The starting design was a nanobody modelled against a c-type cytochrome from Sporocytophaga, with its CDR2 lying along a target helix and its CDR1 and CDR3 reaching toward the neighbouring loops.

Target sequence: MNSKVVTVCLISIFLYNCNQIQKEAKDKVNISNDSLLKRGEYLVTIMACADCHSPKMKTDQGFVPDPDLTLSGHPSHKQLKDIDTSLTRTWAIFSEEGTASAGPWGVSYAANITSDPTGIGEWTQEQFNRAMKQGKYKGIEKARTLQPPMPWPSFAVLRDEDLKAIFTFLKSTKPIRNVPPDSKPRKDMNH

Starting nanobody: QVQLVESGGGLVQAGGSLRLSCAASGRTDGIKLMGWFRQAPGKERDIVAAIIIPSGSPYYADSVKGRFTISRDNAKNTVYLQMNSLKPEDTAVYYCNALVSNGGFPFSSDSWGQGTQVTVSS

Structure prediction before any mutation:
């Protein structure tokens, strides 16, 4: 039997097994990412992120989420005006669609949390974790604290695996370009 | 208001299967999620499975992953829970749940069915 023929057959068998191992590794990664996306979507849904971060459409049955604007934050052109500074001393008020609010703290506009660069698209996991666990504006280490009604103190106890799942899902969203109006302290809420 | 009607509960031997269904009616256009919870006697109500509306993404509790499958009808108002390889510890009242967007405060609320008994004998 020719030794060169045997050598070629063994090399071909080895290369075939190598390709099979690469396929299996890729499939395992895709399955893991799909599980993480599903967990993230579930968490984002039950945490009610869309209640404050998603613009709404008016219907004859009331307001419902606008599927074209999901998680895109308060619309840039809809800054609240003429906020009652006397009423808001002791009451919190919300816009009809829930993306803007005013109260004893001032005025808050829900952020864009889509995958767009104007949202969280250029954030790192570390920035996201800092925003959720420490309440840092845009996840910046020395930034101001997020204003009410963003309930970051309740989210500070989220496990790192769940924060990863939430962030992975948010990074998978449809990118929607929107820069909400600046949130303001009480002294500036009508400026 | 959303109304939920469950069906398909019953008595089954360990290793058997059951299929639960839940039909939603009323103001269904705001439904964000439909799911199944269960409550055994003396225990708290626990998540079993959920399906996100409109994406159709399923979620499962670890205790049922691989055994139970949640799905929905293309008509989008009925969800099913296929329960395979049933164990005595799956014995509970199973409740259908819908998480619904409101038009104002509160922005979201739950609707619940009356529950259906599932009993798994050893």
């Amino acid at each position: 039997m020719n030794s060169k023929v045997v050598t070629v057959c063994l090399i071909s068998i080895f290369l075939y097994n190598c390709n099979q191992i690469q396929k299996e590794a890729k499939d395992k990664v895709n399955i893991s990412n799909d599980s993480l996306l599903k967990r993230g979507e579930y968490l984002v849904t039950i945490m009610a992120c869309a209640d404050c971060h998603s613009p709404k459409m008016k219907t004859d049955q009331g307001f419902v989420p606008d599927p074209d604007l999901t998680l895109s934050g308060h619309p840039s052109h809809k800054q609240l005006k003429d906020i009652d500074t006397s009423l808001t001393r002791t009451w919190a008020i919300f816009s009809e669609e829930g993306t803007a609010s005013a109260g004893p703290w001032g005025v808050s506009y829900a952020a864009n949390i889509t995958s767009d660069p104007t949202g969280i698209g250029e954030w790192t996991q570390e920035q996201f974790n800092r925003a959720m666990k420490q309440g840092k504006y845009k996840g910046i280490e020395k930034a101001r604290t997020l204003q009410p009604p963003m309930p970051w103190p309740s989210f500070a106890v989220l496990r790192d695996e769940d924060l990863k799942a939430i962030f992975t899902f948010l990074k998978s969203t449809k990118p929607i370009r929107n820069v909400p109006p600046d949130s303001k302290p009480r002294k500036d809420m009508n400026h | 208001q959303v109304q939920l009607v469950e069906s398909g509960g019953g008595l089954v031997q360990a290793g058997g299967s059951l299929r639960l269904s839940c039909a939603a009616s009323g103001r269904t256009d705001g439904i964000k999620l439909m799911g199944w919870f269960r409550q055994a006697p003396g225990k708290e109500r626990d998540i079993v499975a959920a399906i996100i509306i409109p994406s159709g993404s399923p979620y499962y509790a670890d205790s049922v992953k691989g055994r139970f499958t949640i799905s929905r009808d293309n008509a989008k108002n009925t969800v099913y829970l296929q329960m395979n390889s049933l164990k005595p510890e799956d014995t509970a009242v199973y409740y259908c749940n819908a998480l619904v967007s409101n038009g104002g405060f509160p922005f979201s609320s739950d609707s619940w069915g009356q529950g259906t008994q599932v009993t798994v004998s050893s």

Residues are numbered sequentially along each chain, not by an antibody scheme. On the helix, the binder's L33, A50, I52, Y59 and L99 covered the area around target Y42 and T45, while its S55 and S57 hydrogen-bonded to target E41. Farther along, target D51 formed a salt bridge with the binder's K32 and a hydrogen bond with its S108, and the binder's R27 hydrogen-bonded to target Q61. All structures and outcomes here were computed, not measured. Each trial was compared with the best design up to that point, called the reference.

The first trial made A50R+S55Q in CDR2, where A50 rested against target Y42 and S55 hydrogen-bonded to target E41. The pair was predicted to impair binding, and the model could not place the variant reliably. Arginine may have been too large for the space beside the ring, or glutamine too long to keep the serine's bond.

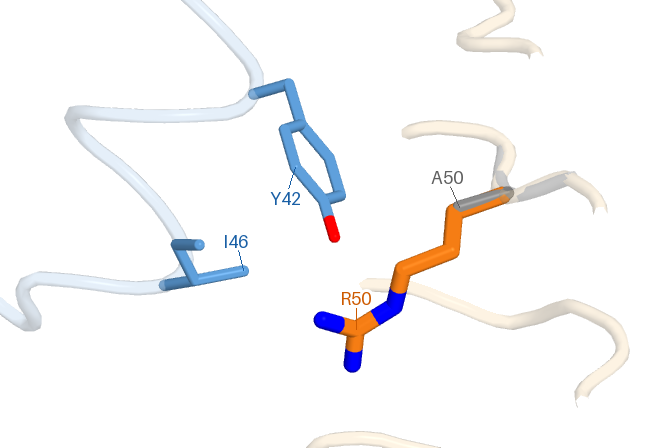
A50R overlaid on the earlier pose near target Y42 and I46, with the old side chain gray, the new one orange and target residues blue. Here and below, any dashes link polar atoms that lie close in one sampled model; the text counts only contacts that most of the models share.

Next came I52Y+L99D. I52 in CDR2 lay against target E41 and T45, and L99 in CDR3 also met T45. This was a poorer predicted binder, with no dependable pose. Both positions had offered aliphatic surface to the helix, so either a bulky ring or a charge that is costly to bury could have been responsible.

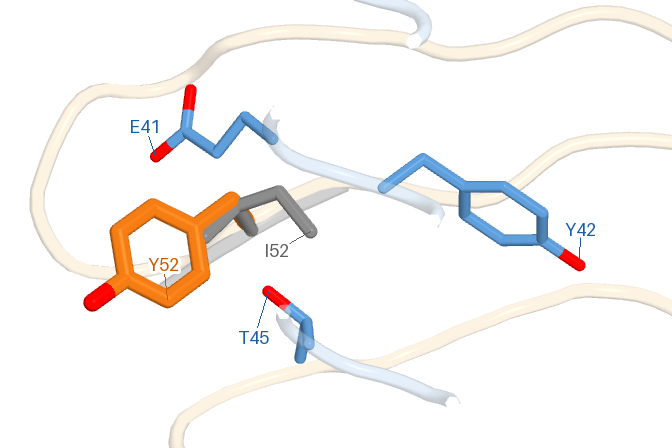
I52Y superimposed on the earlier pose, with target E41, Y42 and T45.

Y59R replaced the CDR2 tyrosine that leaned on target R39 and Y42. It scored below the reference and left the binding mode uncertain. The substitution removed an aromatic face and brought a positive charge near the target's K38 and R39, both plausible costs.

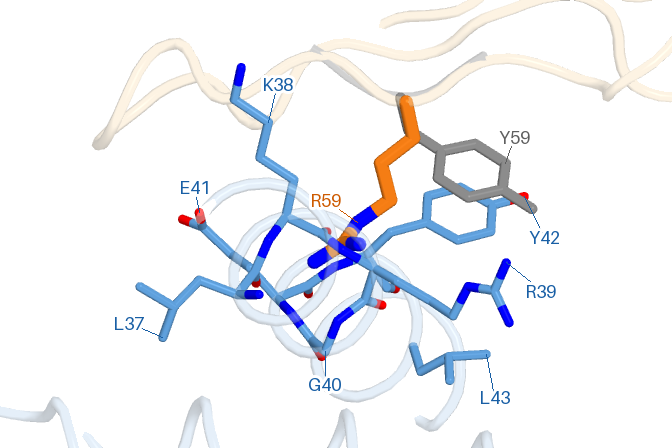
Y59R on the earlier pose, beside target K38, R39 and Y42.

In CDR3, F107R changed a phenylalanine that contacted target D51 and G98. It was predicted to improve binding and became the reference. R107 hydrogen-bonded to D51 through its own backbone. No salt bridge appeared, although a positive side chain may suit the surroundings of target D51, E96 and E97 better than a hydrophobic ring.

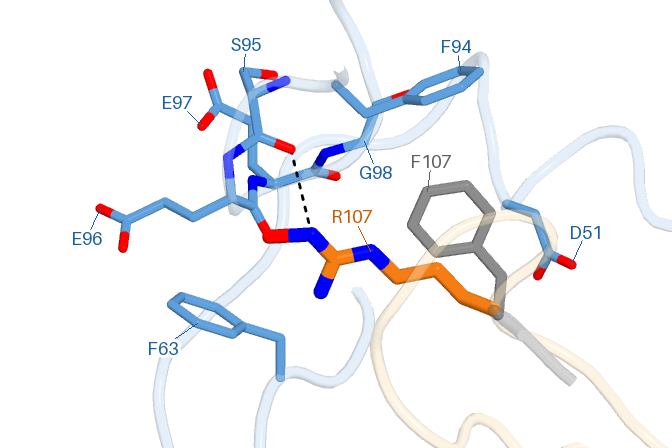
F107R with target D51, F94, E96, E97 and G98.

S57G+F105I altered a CDR2 serine bonded to target E41 and a CDR3 ring resting on target F94. The result was a large predicted loss, with no trustworthy placement. Glycine has no hydroxyl for the glutamate and loosens the backbone, while isoleucine gives up aromatic contact, but the trial could not separate these effects.

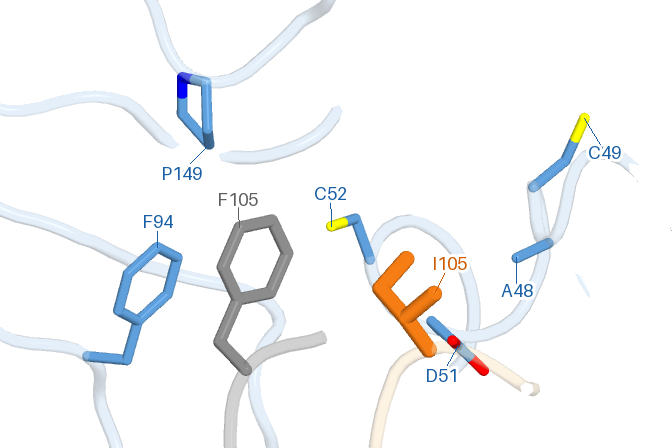
F105I laid onto the earlier pose, near target D51, C52 and F94.

S57T+P106G changed the same E41-bonded serine, along with a CDR3 proline that only grazed target D51. This pair was a predicted gain and was carried forward. T57 kept the hydrogen bond and added close contact with target K38 and E41, as its extra methyl group would allow. G106 only skimmed target D51 and K56, but a more flexible loop may also have contributed.

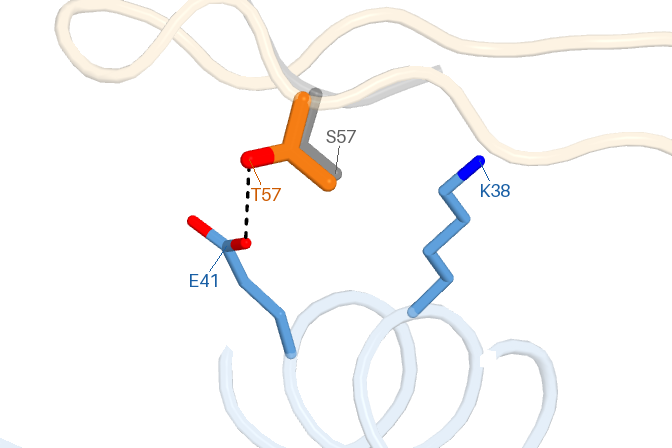
S57T beside target K38 and E41.

D110F replaced a CDR3 aspartate that had no persistent contact with the target. It was predicted to be harmful. The phenylalanine found no partner either, and the binder's F105 lost its contact with target F94, which suggests an indirect effect on the shape of the loop.

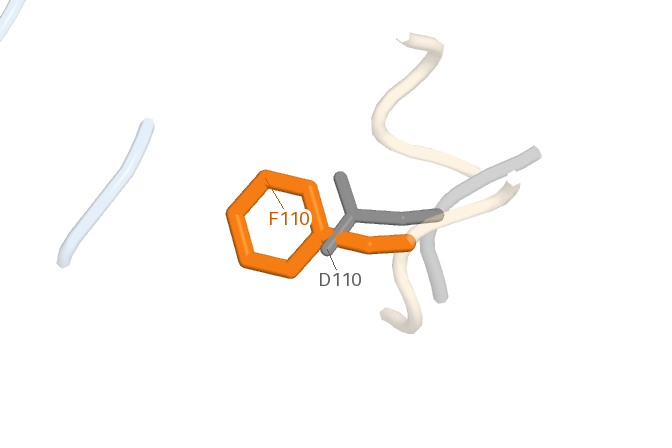
D110F, with no target residue near enough to be drawn.

I52L+R107K made two conservative substitutions, at the CDR2 isoleucine on the target helix and the CDR3 arginine, which by then only brushed target D51 and F94. The variant scored far below the reference and could not be positioned with confidence. Leucine branches differently from isoleucine, and lysine keeps the charge without the flat guanidinium group, so shape could have mattered at either site.

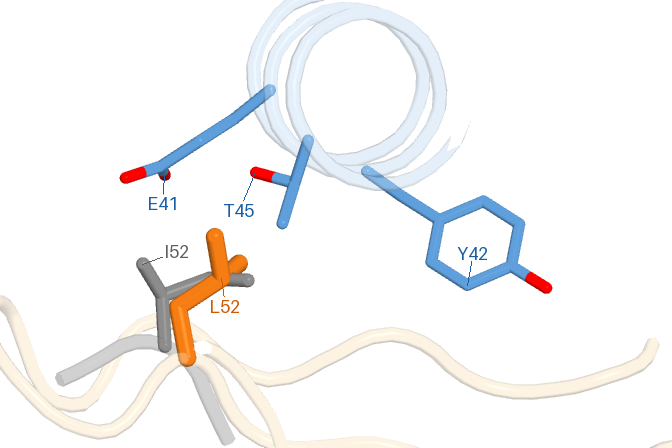
I52L with target E41, Y42 and T45.

D29L+Y59K followed. D29 in CDR1 made glancing contact with target T59, Q61 and V64, while Y59 now hydrogen-bonded to target R39 as well as lying against R39 and Y42. This was a much poorer predicted binder, its orientation unresolved. Losing the tyrosine seemed the likelier cause, given the earlier Y59R result, though D29L was never tested alone.

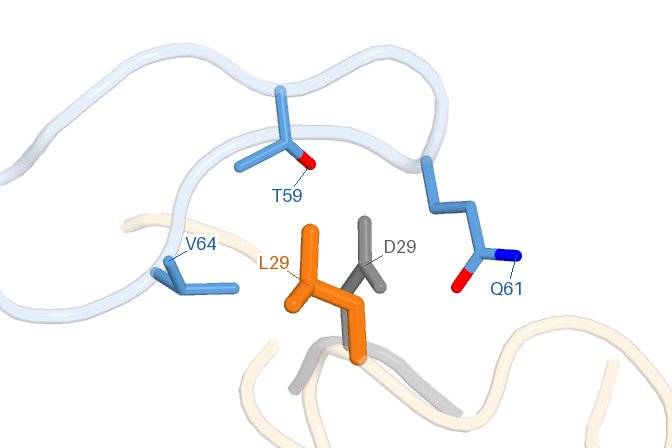
D29L overlaid on the earlier pose, with target T59, Q61 and V64.

G106K+R107D changed adjacent CDR3 residues, the glycine lightly touching target D51 and K56 and the arginine lightly touching D51 and F94. The pair was predicted to impair binding severely, and no reliable complex emerged. Aspartate would bring negative charge to an acidic part of the target, and lysine would restrict backbone angles that glycine allowed.

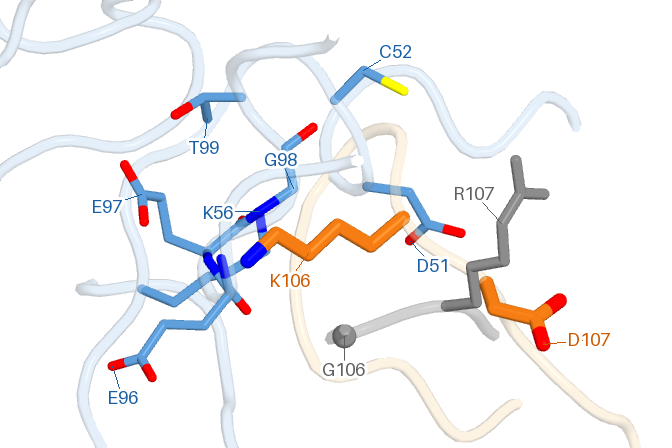
G106K+R107D on the earlier pose, near target D51, K56, E96 and E97.

S101Y replaced a CDR3 serine at the fringe of target F63 and P65. It was predicted to be helpful and gave the new reference. The tyrosine settled against target D51 and P65, and the binder's K32 gained contact with target T45. The ring probably filled space that serine could not reach, and proline is a good partner for an aromatic face.

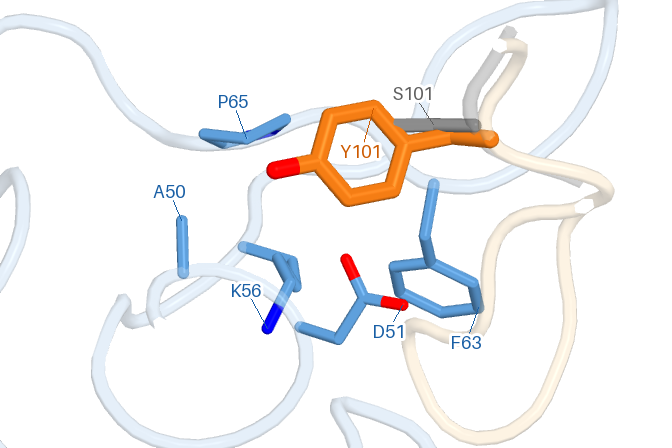
S101Y among target D51, K56, F63 and P65.

G30A+Y59S combined a change to a CDR1 glycine just touching target V64 with one to the tyrosine on target R39 and Y42. It scored far below the reference, without a well-defined pose. Serine retains a hydroxyl but has neither the reach nor the surface of tyrosine, which could explain the loss, although alanine might also have strained CDR1.

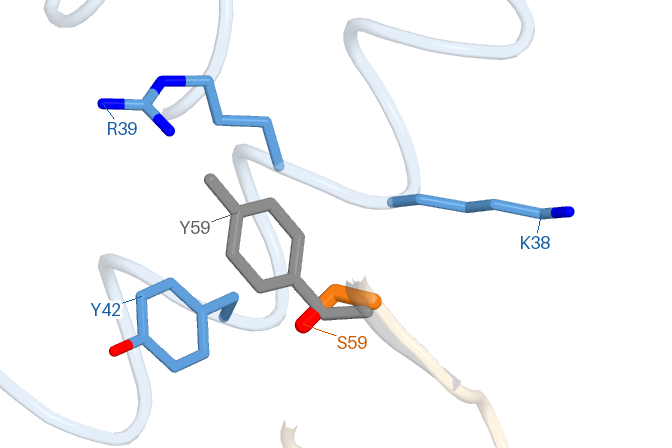
Y59S superimposed on the earlier pose, with target K38, R39 and Y42.

Y59R was then tried in the updated reference, where the tyrosine still lay against target R39 and Y42 and bonded to R39. This time the predicted loss was large, and the placement was again uncertain. Since the uncharged serine variant had also fared badly, the missing tyrosine was a simpler common explanation than charge repulsion alone.

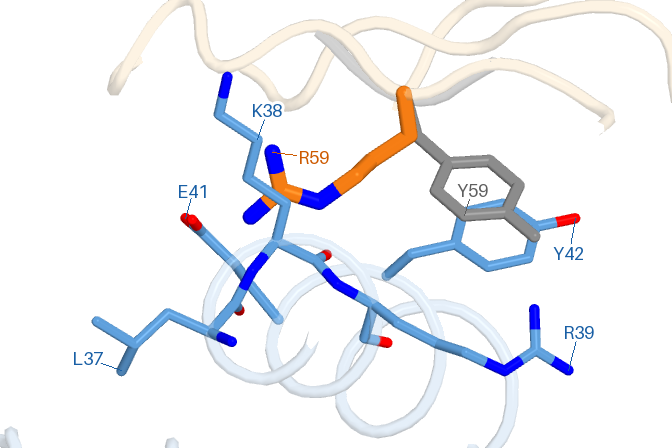
Y59R laid onto the earlier pose, alongside target R39, E41 and Y42.

I52W+S108T altered the CDR2 isoleucine against target E41 and the CDR3 serine that held target D51 through both backbone and side chain. The variant was a far poorer predicted binder and had no convincing pose. Tryptophan may have crowded the helix, or threonine's methyl group may have turned the hydroxyl away from the aspartate.

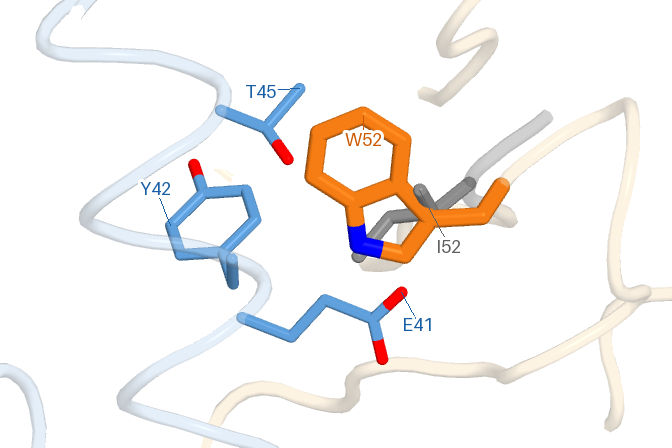
I52W overlaid on the earlier pose, with target E41, Y42 and T45.

G103P+S109Y changed two CDR3 residues, a glycine that skimmed target G62 and F63 and a serine with no lasting target contact. The pair was predicted to improve binding and was kept. P103 fitted against G62 and F63, whereas Y109 found no steady partner. The binder's K32 lost contact with target T45, and its F105 with target F94. Proline may have added surface and stiffened the loop, though its share of the gain was not isolated.

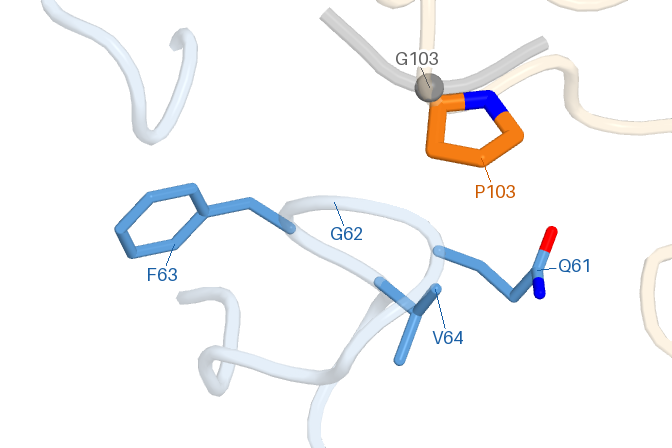
G103P beside target Q61, G62, F63 and V64.

P58E+F105T replaced a CDR2 proline in faint contact with target K38 and the CDR3 phenylalanine, now without a consistent partner. It scored above the reference and took its place. E58 still only grazed K38, and T105 stayed free of stable contacts. Elsewhere, the binder's Y101 gained a hydrogen bond to the backbone of target F63, while its I52 lost contact with target T45. The substituted residues' own contacts did not explain the gain, which may have come from the loops resettling.

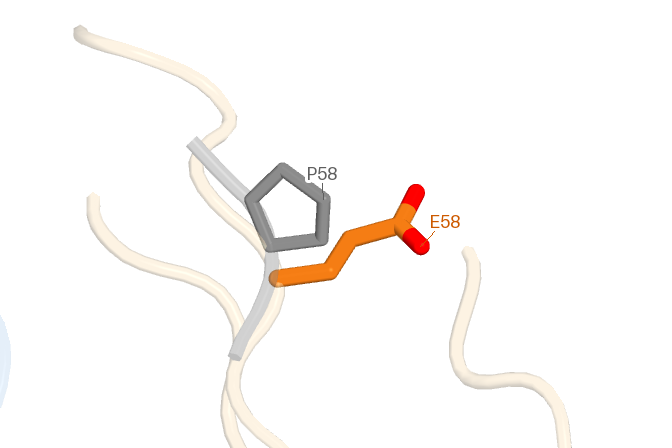
P58E, with no target residue within drawing distance.

I52L+R107Y involved the isoleucine now resting on target E41 and Y42 and the arginine at the edge of target D51, C52 and F94. The pair was predicted to be very harmful, and the binding mode was unclear. Leucine may have fitted the helix poorly, or trading a positive charge for a ring may have undone the benefit of F107R.

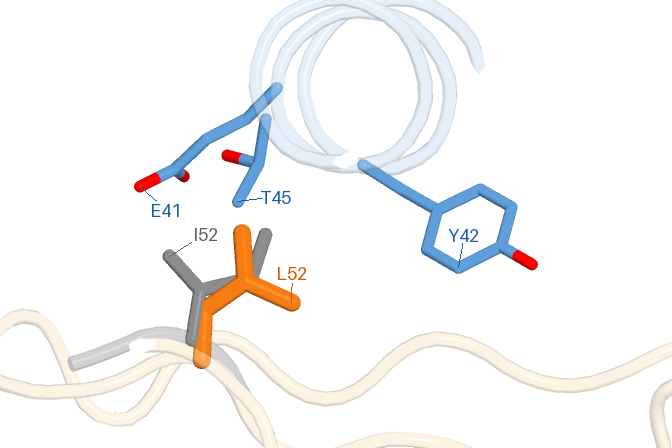
I52L next to target E41, Y42 and T45.

S108A removed the hydroxyl from the CDR3 serine whose side chain and backbone both bonded to target D51. It was a large predicted loss. Alanine kept the backbone bond but could not make the side-chain one, which strongly suggested that this hydroxyl helped anchor the loop.

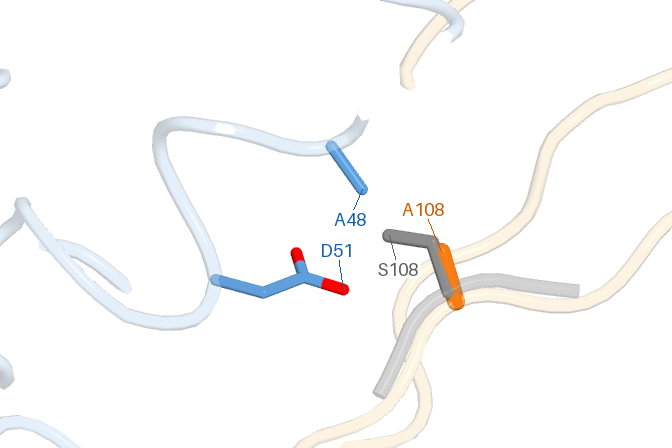
S108A with target A48 and D51.

The best design overall was therefore the one reached with P58E+F105T, carrying S57T+P58E+S101Y+G103P+F105T+P106G+F107R+S109Y. It was a far better predicted binder than the start, and its interface was modelled with confidence.

Final nanobody: QVQLVESGGGLVQAGGSLRLSCAASGRTDGIKLMGWFRQAPGKERDIVAAIIIPSGTEYYADSVKGRFTISRDNAKNTVYLQMNSLKPEDTAVYYCNALVYNPGTGRSYDSWGQGTQVTVSS

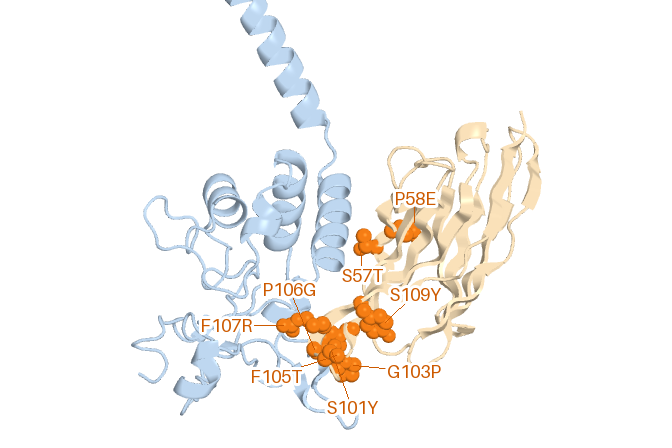
The whole final complex, with the target pale blue, the binder pale orange and side chains that differ from the start as orange spheres.

Along the target helix, the predictions favored a close-fitting, largely nonpolar surface over Y42 and T45, supplied by the binder's L33, I47, A50, I52 and L99. They favored tyrosine at binder position 59 against target R39 and Y42, and small hydroxyl residues, S55 and T57, facing target E41. Target D51 was the polar anchor, held by the binder's K32 and S108, with arginine preferred to phenylalanine nearby at binder position 107. The target stretch from Q61 to P65 was best met by the binder's Y101 and P103, with its R27 bonding to Q61.

The clearest things to avoid, by these predictions, were replacing the binder's Y59 and removing its S108 hydroxyl. Phenylalanine at binder position 110 was also disfavored, despite lying away from the target. Every variant that changed the binder's I52 or R107, or put arginine at 50 or aspartate at 99, ranked lower too, but these substitutions always came in pairs, so the case against each one is less certain.